The starting design was a 64-residue minibinder that laid one strand and two helices against a sequence from the large subunit of a Peptococcaceae 2-oxoglutarate carboxylase.

Target: MKKFRIKVNGQEYEVEVEEIGQEKPKQGSSPKPFSSQPSAGNGNIVAPMPGVVTAVKIKAGDLVRSEQPLLTLEAMKMENEIPADRSGVVKEVLVKEGQGVGAGELLVVIV

Starting design: SGEVDATLEFLDPVSERARRRAEEIFRMNKRVLDDLARRGMAKAMRMAIRNMIRNIAKAIRDDN

Folding the sequences together gives this model.
Amino acid sequence: MKKFRIKVNGQEYEVEVEEIGQEKPKQGSSPKPFSSQPSAGNGNIVAPMPGVVTAVKIKAGDLVRSEQPLLTLEAMKMENEIPADRSGVVKEVLVKEGQGVGAGELLVVIV
Amino acid sequence: SGEVDATLEFLDPVSERARRRAEEIFRMNKRVLDDLARRGMAKAMRMAIRNMIRNIAKAIRDDN
């Protein structure tokens, strides 16, 4: 079991990493969830950085929860999950697998 | 101004390979966070922080 800490503008995240081969993370101390709870987001999901969409996990009409992964973006040789900022129904998916996107580009609309 | 205050600290020892990869991931994502802060994109910053943490954890977990 290994831990690391990230601090961003005074907000601290302590993360506990289980050893390779563990199938379920143990309950451990973790920072507050990264959702926009206690208030829902506006449902306009944008790319945080330029990249290429590598997977789209949802389609228009799907019911999603806040923080649910919606798609993945390859940027900086890393896979970046793009989560929902609210619970709701996917109104529109504006991108496809293989599509290049820029930072701030609208990807998904949730209502 | 325009630069976020961010740090990475290992609380337990990690291999040199994991440390190097985690520090690289942190450095690359720090640039993203700085850019998003300059643009006032708070939701995107939270998303980027989540992904940075996830990828660092993966680098430490996958170190074998």

Binder residues 5 to 12 paired with the target strand around Lys3 to Lys7 through backbone hydrogen bonds. The first helix covered target Met49, Met76 and Met78, and the second spanned target Pro48, Ile82, Tyr13 and Phe4. All structures and shifts in binding described here were computed, and none was measured. Each variant was built on and compared with the reference, the best design up to that point.

Changing alanine 6 to valine and asparagine 51 to leucine was favored by the calculation. In the second helix, Leu51 gave up a hydrogen bond to the backbone of target Glu81 and met target Met49 and Ile82, while Val6 only grazed the target strand. The added nonpolar contact may have outweighed the lost bond, although neither change was isolated. Both were carried forward.

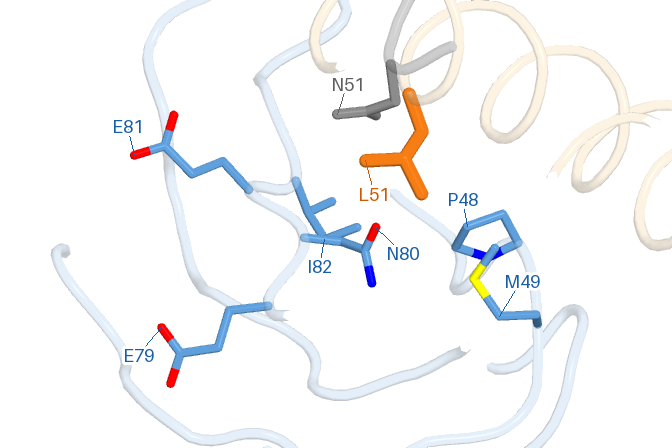
Asparagine 51 to leucine near target Met49, Asn80, Glu81 and Ile82, with the old side chain gray, the new one orange and target residues blue. Throughout, dashed lines are the polar contacts of just the one model drawn; the text counts only contacts that most of the models share.

With asparagine 29 changed to tyrosine, predicted affinity rose. From the first helix, the asparagine had reached only target Met76; the tyrosine also lay against target Met49 and hydrogen-bonded to target Asn80. An aromatic ring with a polar tip probably suited this methionine patch and its polar rim. The variant became the reference.

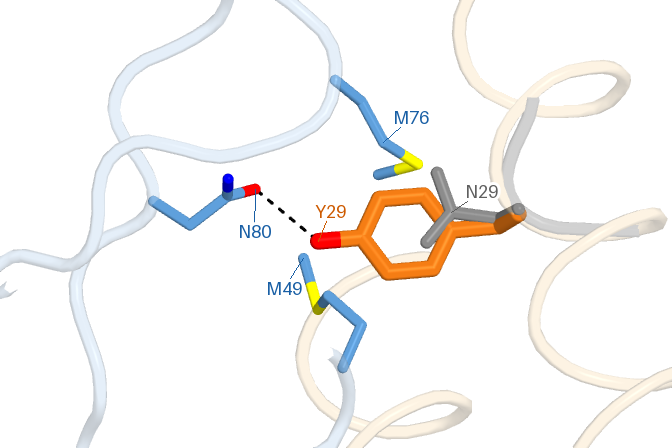
Asparagine 29 to tyrosine, with target Met49, Met76 and Asn80.

A variant combining valine 6 to aspartate, alanine 44 to leucine and arginine 54 to lysine was strongly disfavored. Asp6 bonded to the backbone of target Asn9, but binder Asp5 lost its bonds to that residue. Lys54 kept the salt bridge to target Glu81 but lacked the arginine's links to target Glu67. These losses apparently outweighed the packing of Leu44 against target Val46 and Pro48.

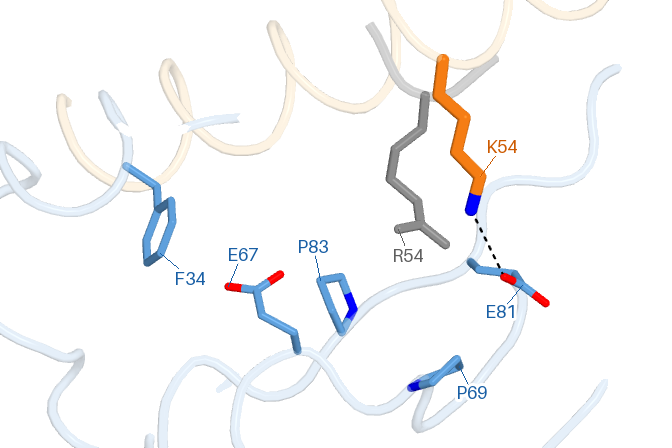
Arginine 54 to lysine, with target Glu67, Glu81 and Pro83.

Leucine 36 to asparagine, arginine 39 to lysine and alanine 42 to proline were together predicted to be beneficial. Late in the first helix, Asn36 replaced a glancing contact with a hydrogen bond to the backbone of target Pro48. Neither Lys39 nor Pro42 held a lasting target contact, though proline may have steadied the start of the second helix. The credit could not be divided, and all three entered the reference.

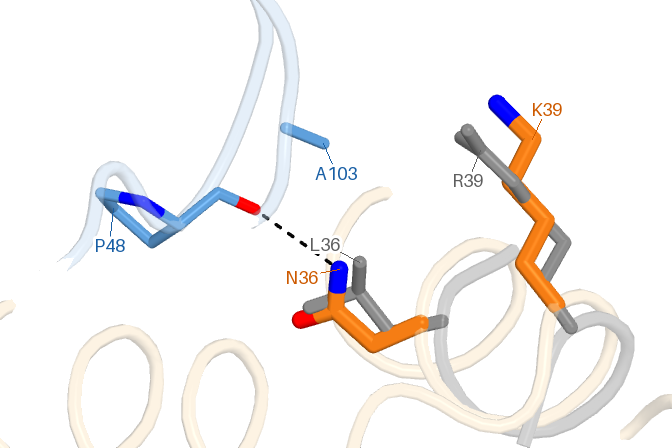
Leucine 36 to asparagine and arginine 39 to lysine, with target Pro48 and Ala103.

On changing aspartate 12 to serine and leucine 51 to arginine, predicted affinity fell sharply. Ser12 preserved the aspartate's contacts. Arg51 bonded to the backbone of target Glu81 but left target Ile82, and binder Met47 lost target Pro83. Since the original asparagine had made the same bond, nonpolar packing seemed the more useful role for position 51.

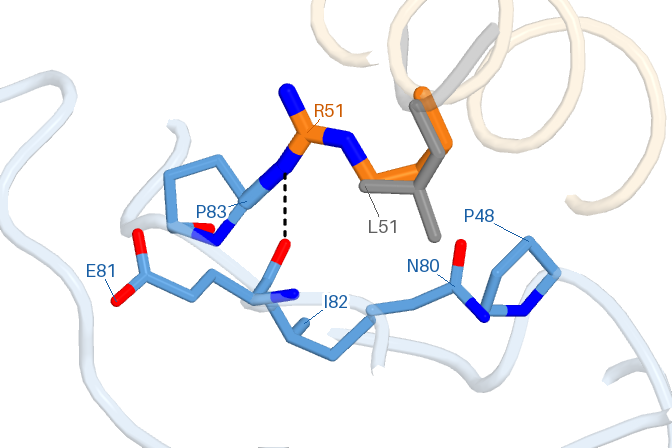
Leucine 51 to arginine, with target Pro48, Glu81, Ile82 and Pro83.

The pairing of leucine 8 to serine with arginine 21 to tyrosine was computed to be highly unfavorable. Leu8 had rested on target Phe4 and Ile6, a hydrophobic surface that the small, polar serine could not cover, and binder Leu11 also slipped off that phenylalanine. Position 21 had little target contact to lose, making the strand change the likelier cause.

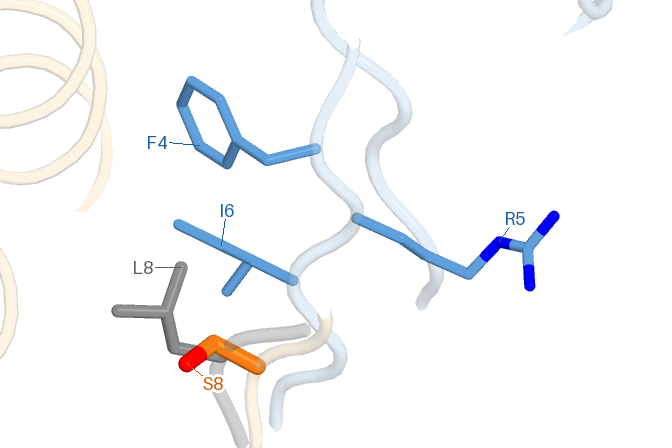
Leucine 8 to serine, with target Phe4, Arg5 and Ile6.

Aspartate 5 to glutamate, valine 32 to threonine and isoleucine 53 to tyrosine were jointly predicted to be very deleterious. Glu5 kept the backbone bonds, but the more polar Thr32 lost target Met76. Tyr53 added target Phe4 and Ile20 while binder Leu8 lost target Ile6 and the second helix lost target Pro38, suggesting that the ring crowded its neighbors.

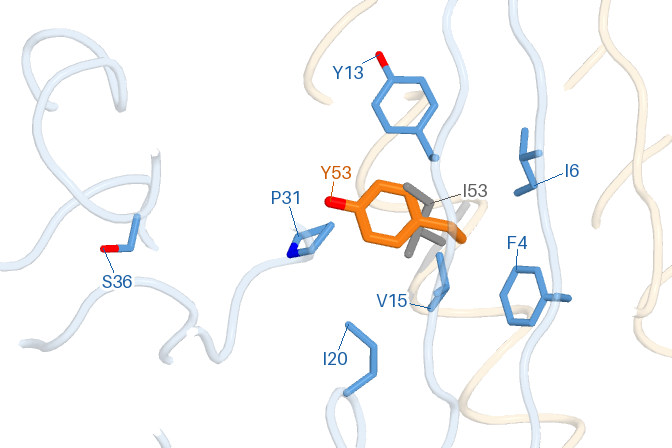
Isoleucine 53 to tyrosine, with target Phe4, Tyr13, Val15 and Ile20.

Methionine 41 to glutamine, made alone, lowered predicted affinity. From the loop between the helices, the methionine had packed against target Ala103, which the glutamine merely brushed. An amide was probably a poor substitute for a thioether at this small nonpolar site.

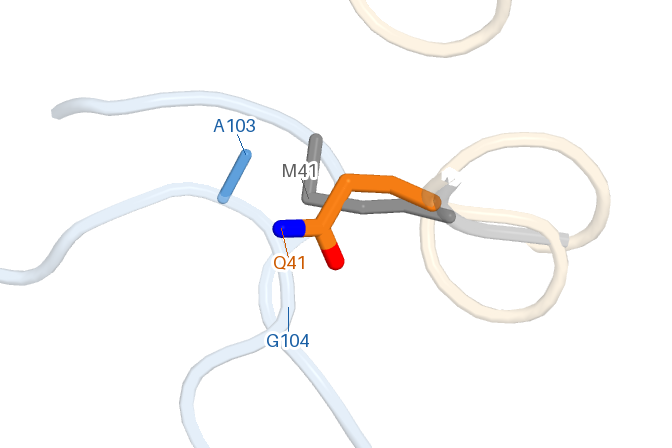
Methionine 41 to glutamine, with target Ala103 and Gly104.

Changing valine 6 to leucine was predicted to be neutral. Both side chains leaned on target Val8, and the extra carbon found no new partner. The reference kept valine.

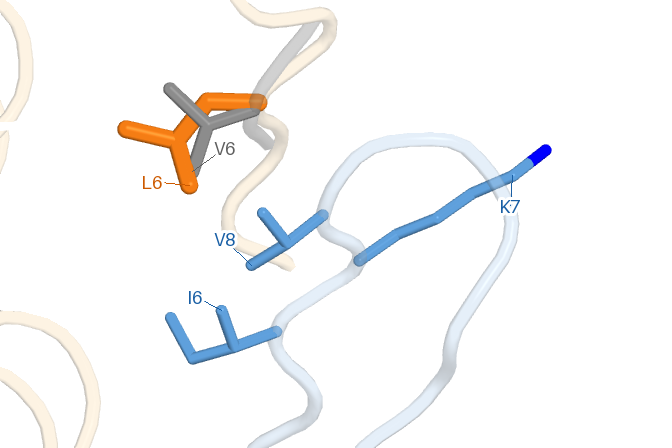
Valine 6 to leucine, with target Ile6, Lys7 and Val8.

A variant carrying aspartate 5 to lysine, glutamate 9 to arginine and arginine 61 to lysine was disfavored by the calculation. Strand pairing survived, and Lys61 added contact with target Ile20. However, the salt bridge from Glu9 to target Arg5 gave way to two adjacent positive charges, a plausible source of the penalty.

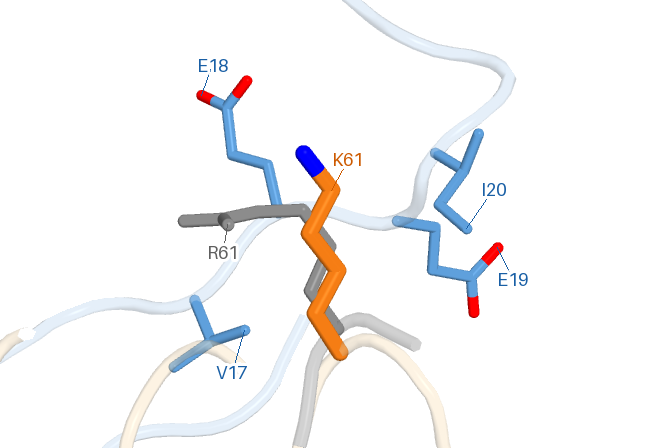
Arginine 61 to lysine, with target Val17 and Ile20.

When valine 6 to aspartate accompanied alanine 44 to tryptophan, predicted affinity dropped steeply. Trp44 sat on target Val46 and Gly104 instead of Pro48. As in the earlier Asp6 variant, binder Asp5 lost its bonds to target Asn9 and binder Met41 left target Ala103. Both variants also enlarged residue 44, so charge and bulk could not be told apart as causes.

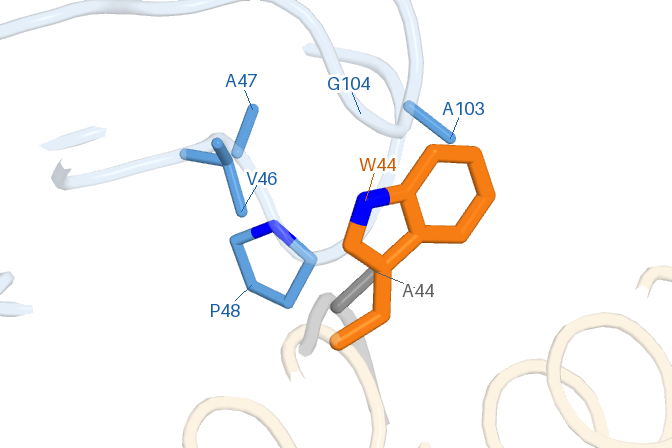
Alanine 44 to tryptophan, with target Val46, Pro48, Ala103 and Gly104.

Valine 4 to glutamine with isoleucine 56 to tyrosine was heavily disfavored. Gln4 gained a hydrogen bond to target Asn9, and Tyr56 extended from target Phe4 to Ile6. Yet binder Leu8 lost that isoleucine, and binder Asp12 lost its backbone pairing with target Lys3. The larger ring may have displaced the binder's own strand.

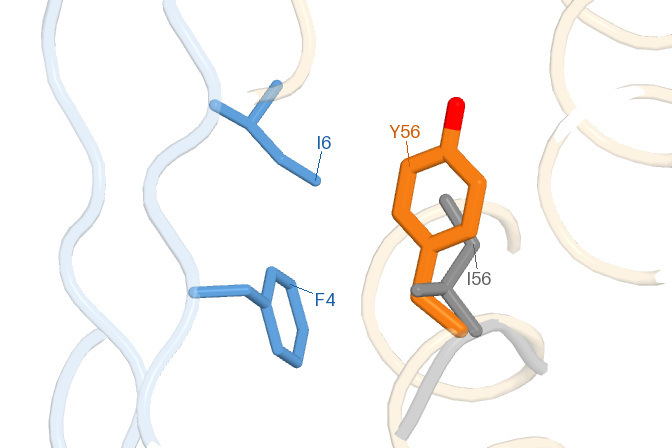
Isoleucine 56 to tyrosine, with target Phe4 and Ile6.

Together, phenylalanine 10 to alanine, phenylalanine 26 to tyrosine and arginine 54 to isoleucine were computed to be very unfavorable. Ile54 could not replace the arginine's salt bridges to target Glu67 and Glu81, a likely cost. The two phenylalanines had scarcely met the target, although they may have supported the binder's fold.

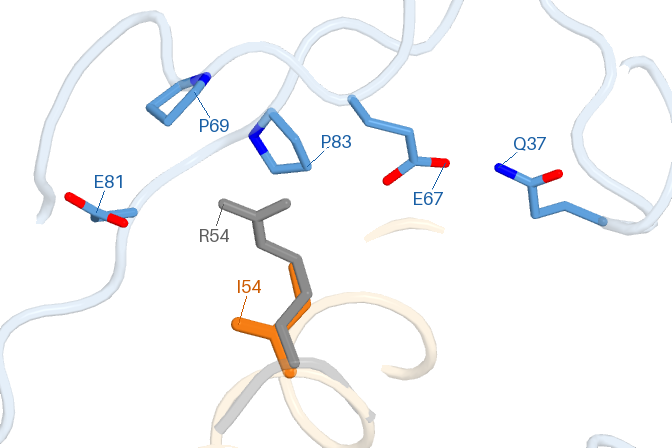
Arginine 54 to isoleucine, with target Glu67, Glu81 and Pro83.

Changing leucine 11 to phenylalanine, arginine 50 to histidine and isoleucine 56 to lysine brought a large fall in predicted affinity. Phe11 reproduced the leucine's contacts. His50 reduced the salt bridge with target Glu67 to a hydrogen bond and lost target Pro38 and Asp85. Lys56 placed a charged side chain against nonpolar target Phe4 and Ile6, and binder Asp12 again lost its backbone pairing. Either helix change could have been responsible.

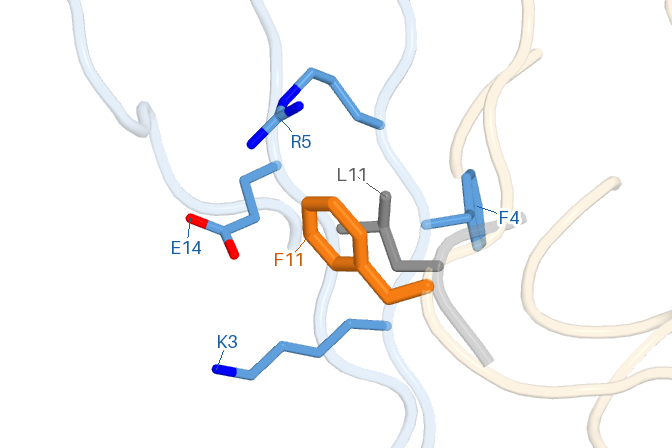
Leucine 11 to phenylalanine, with target Lys3, Phe4, Arg5 and Glu14.

Leucine 11 to glutamate plus arginine 50 to valine was predicted to be deleterious. Glu11 formed a salt bridge with target Arg5, but lost target Phe4 and lay near the like-charged target Glu14. Val50 lacked the arginine's polar contacts, and binder Arg54 also released target Glu67. A new salt bridge from binder Arg61 to target Glu23 apparently did not compensate.

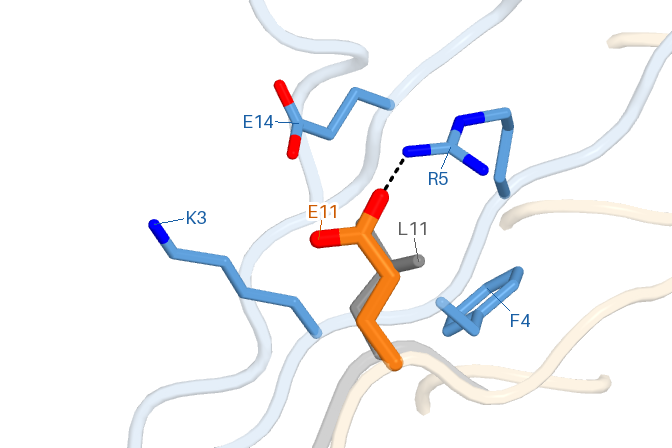
Leucine 11 to glutamate, with target Lys3, Phe4, Arg5 and Glu14.

For valine 4 to threonine with alanine 57 to leucine, the computed effect was unfavorable. Position 4 stayed peripheral, while Leu57 kept target Phe4 and added target Val15 and Val17. The contacts did not explain the decline.

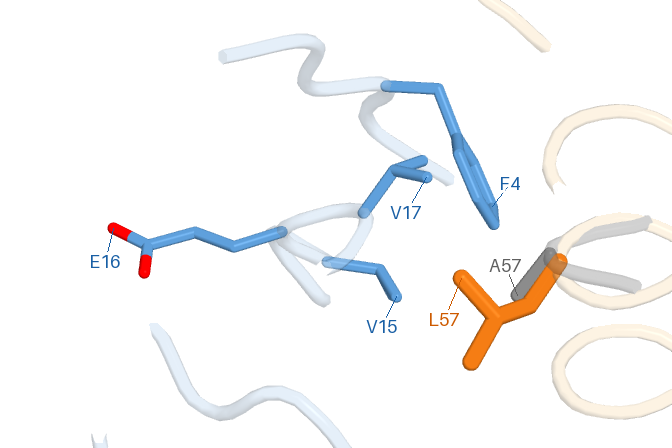
Alanine 57 to leucine, with target Phe4, Val15 and Val17.

The best design overall therefore carried alanine 6 to valine, asparagine 29 to tyrosine, leucine 36 to asparagine, arginine 39 to lysine, alanine 42 to proline and asparagine 51 to leucine. It was strongly favored over the starting design, and its interface was modelled with confidence.

Final design: SGEVDVTLEFLDPVSERARRRAEEIFRMYKRVLDDNARKGMPKAMRMAIRLMIRNIAKAIRDDN

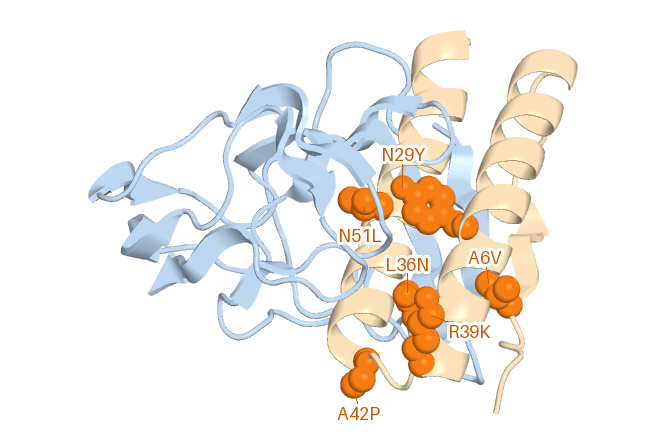
The final complex, with the target pale blue, the binder pale orange and side chains that differ from the start as orange spheres.

The predictions favored a binder that kept backbone pairing along residues 5 to 12, with valine or leucine at 6, leucine at 8 over target Phe4 and Ile6, and an acidic residue at 9 facing target Arg5. In the first helix and following loop, single changes supported Tyr29 on the target's methionines and Met41 on target Ala103. Combined changes, which were less conclusive, pointed to a nonpolar residue at 32, a hydrogen-bond donor at 36, leucine at 51 against target Ile82, and arginines at 50 and 54 for the acidic patch of target Glu67 and Glu81. The calculation disfavored variants that put polar or charged side chains at binder positions 6, 8, 41, 51 or 56, replaced either of those arginines, or added bulk at 44, 53, 56 or 57, even when the larger side chain reached more of the target.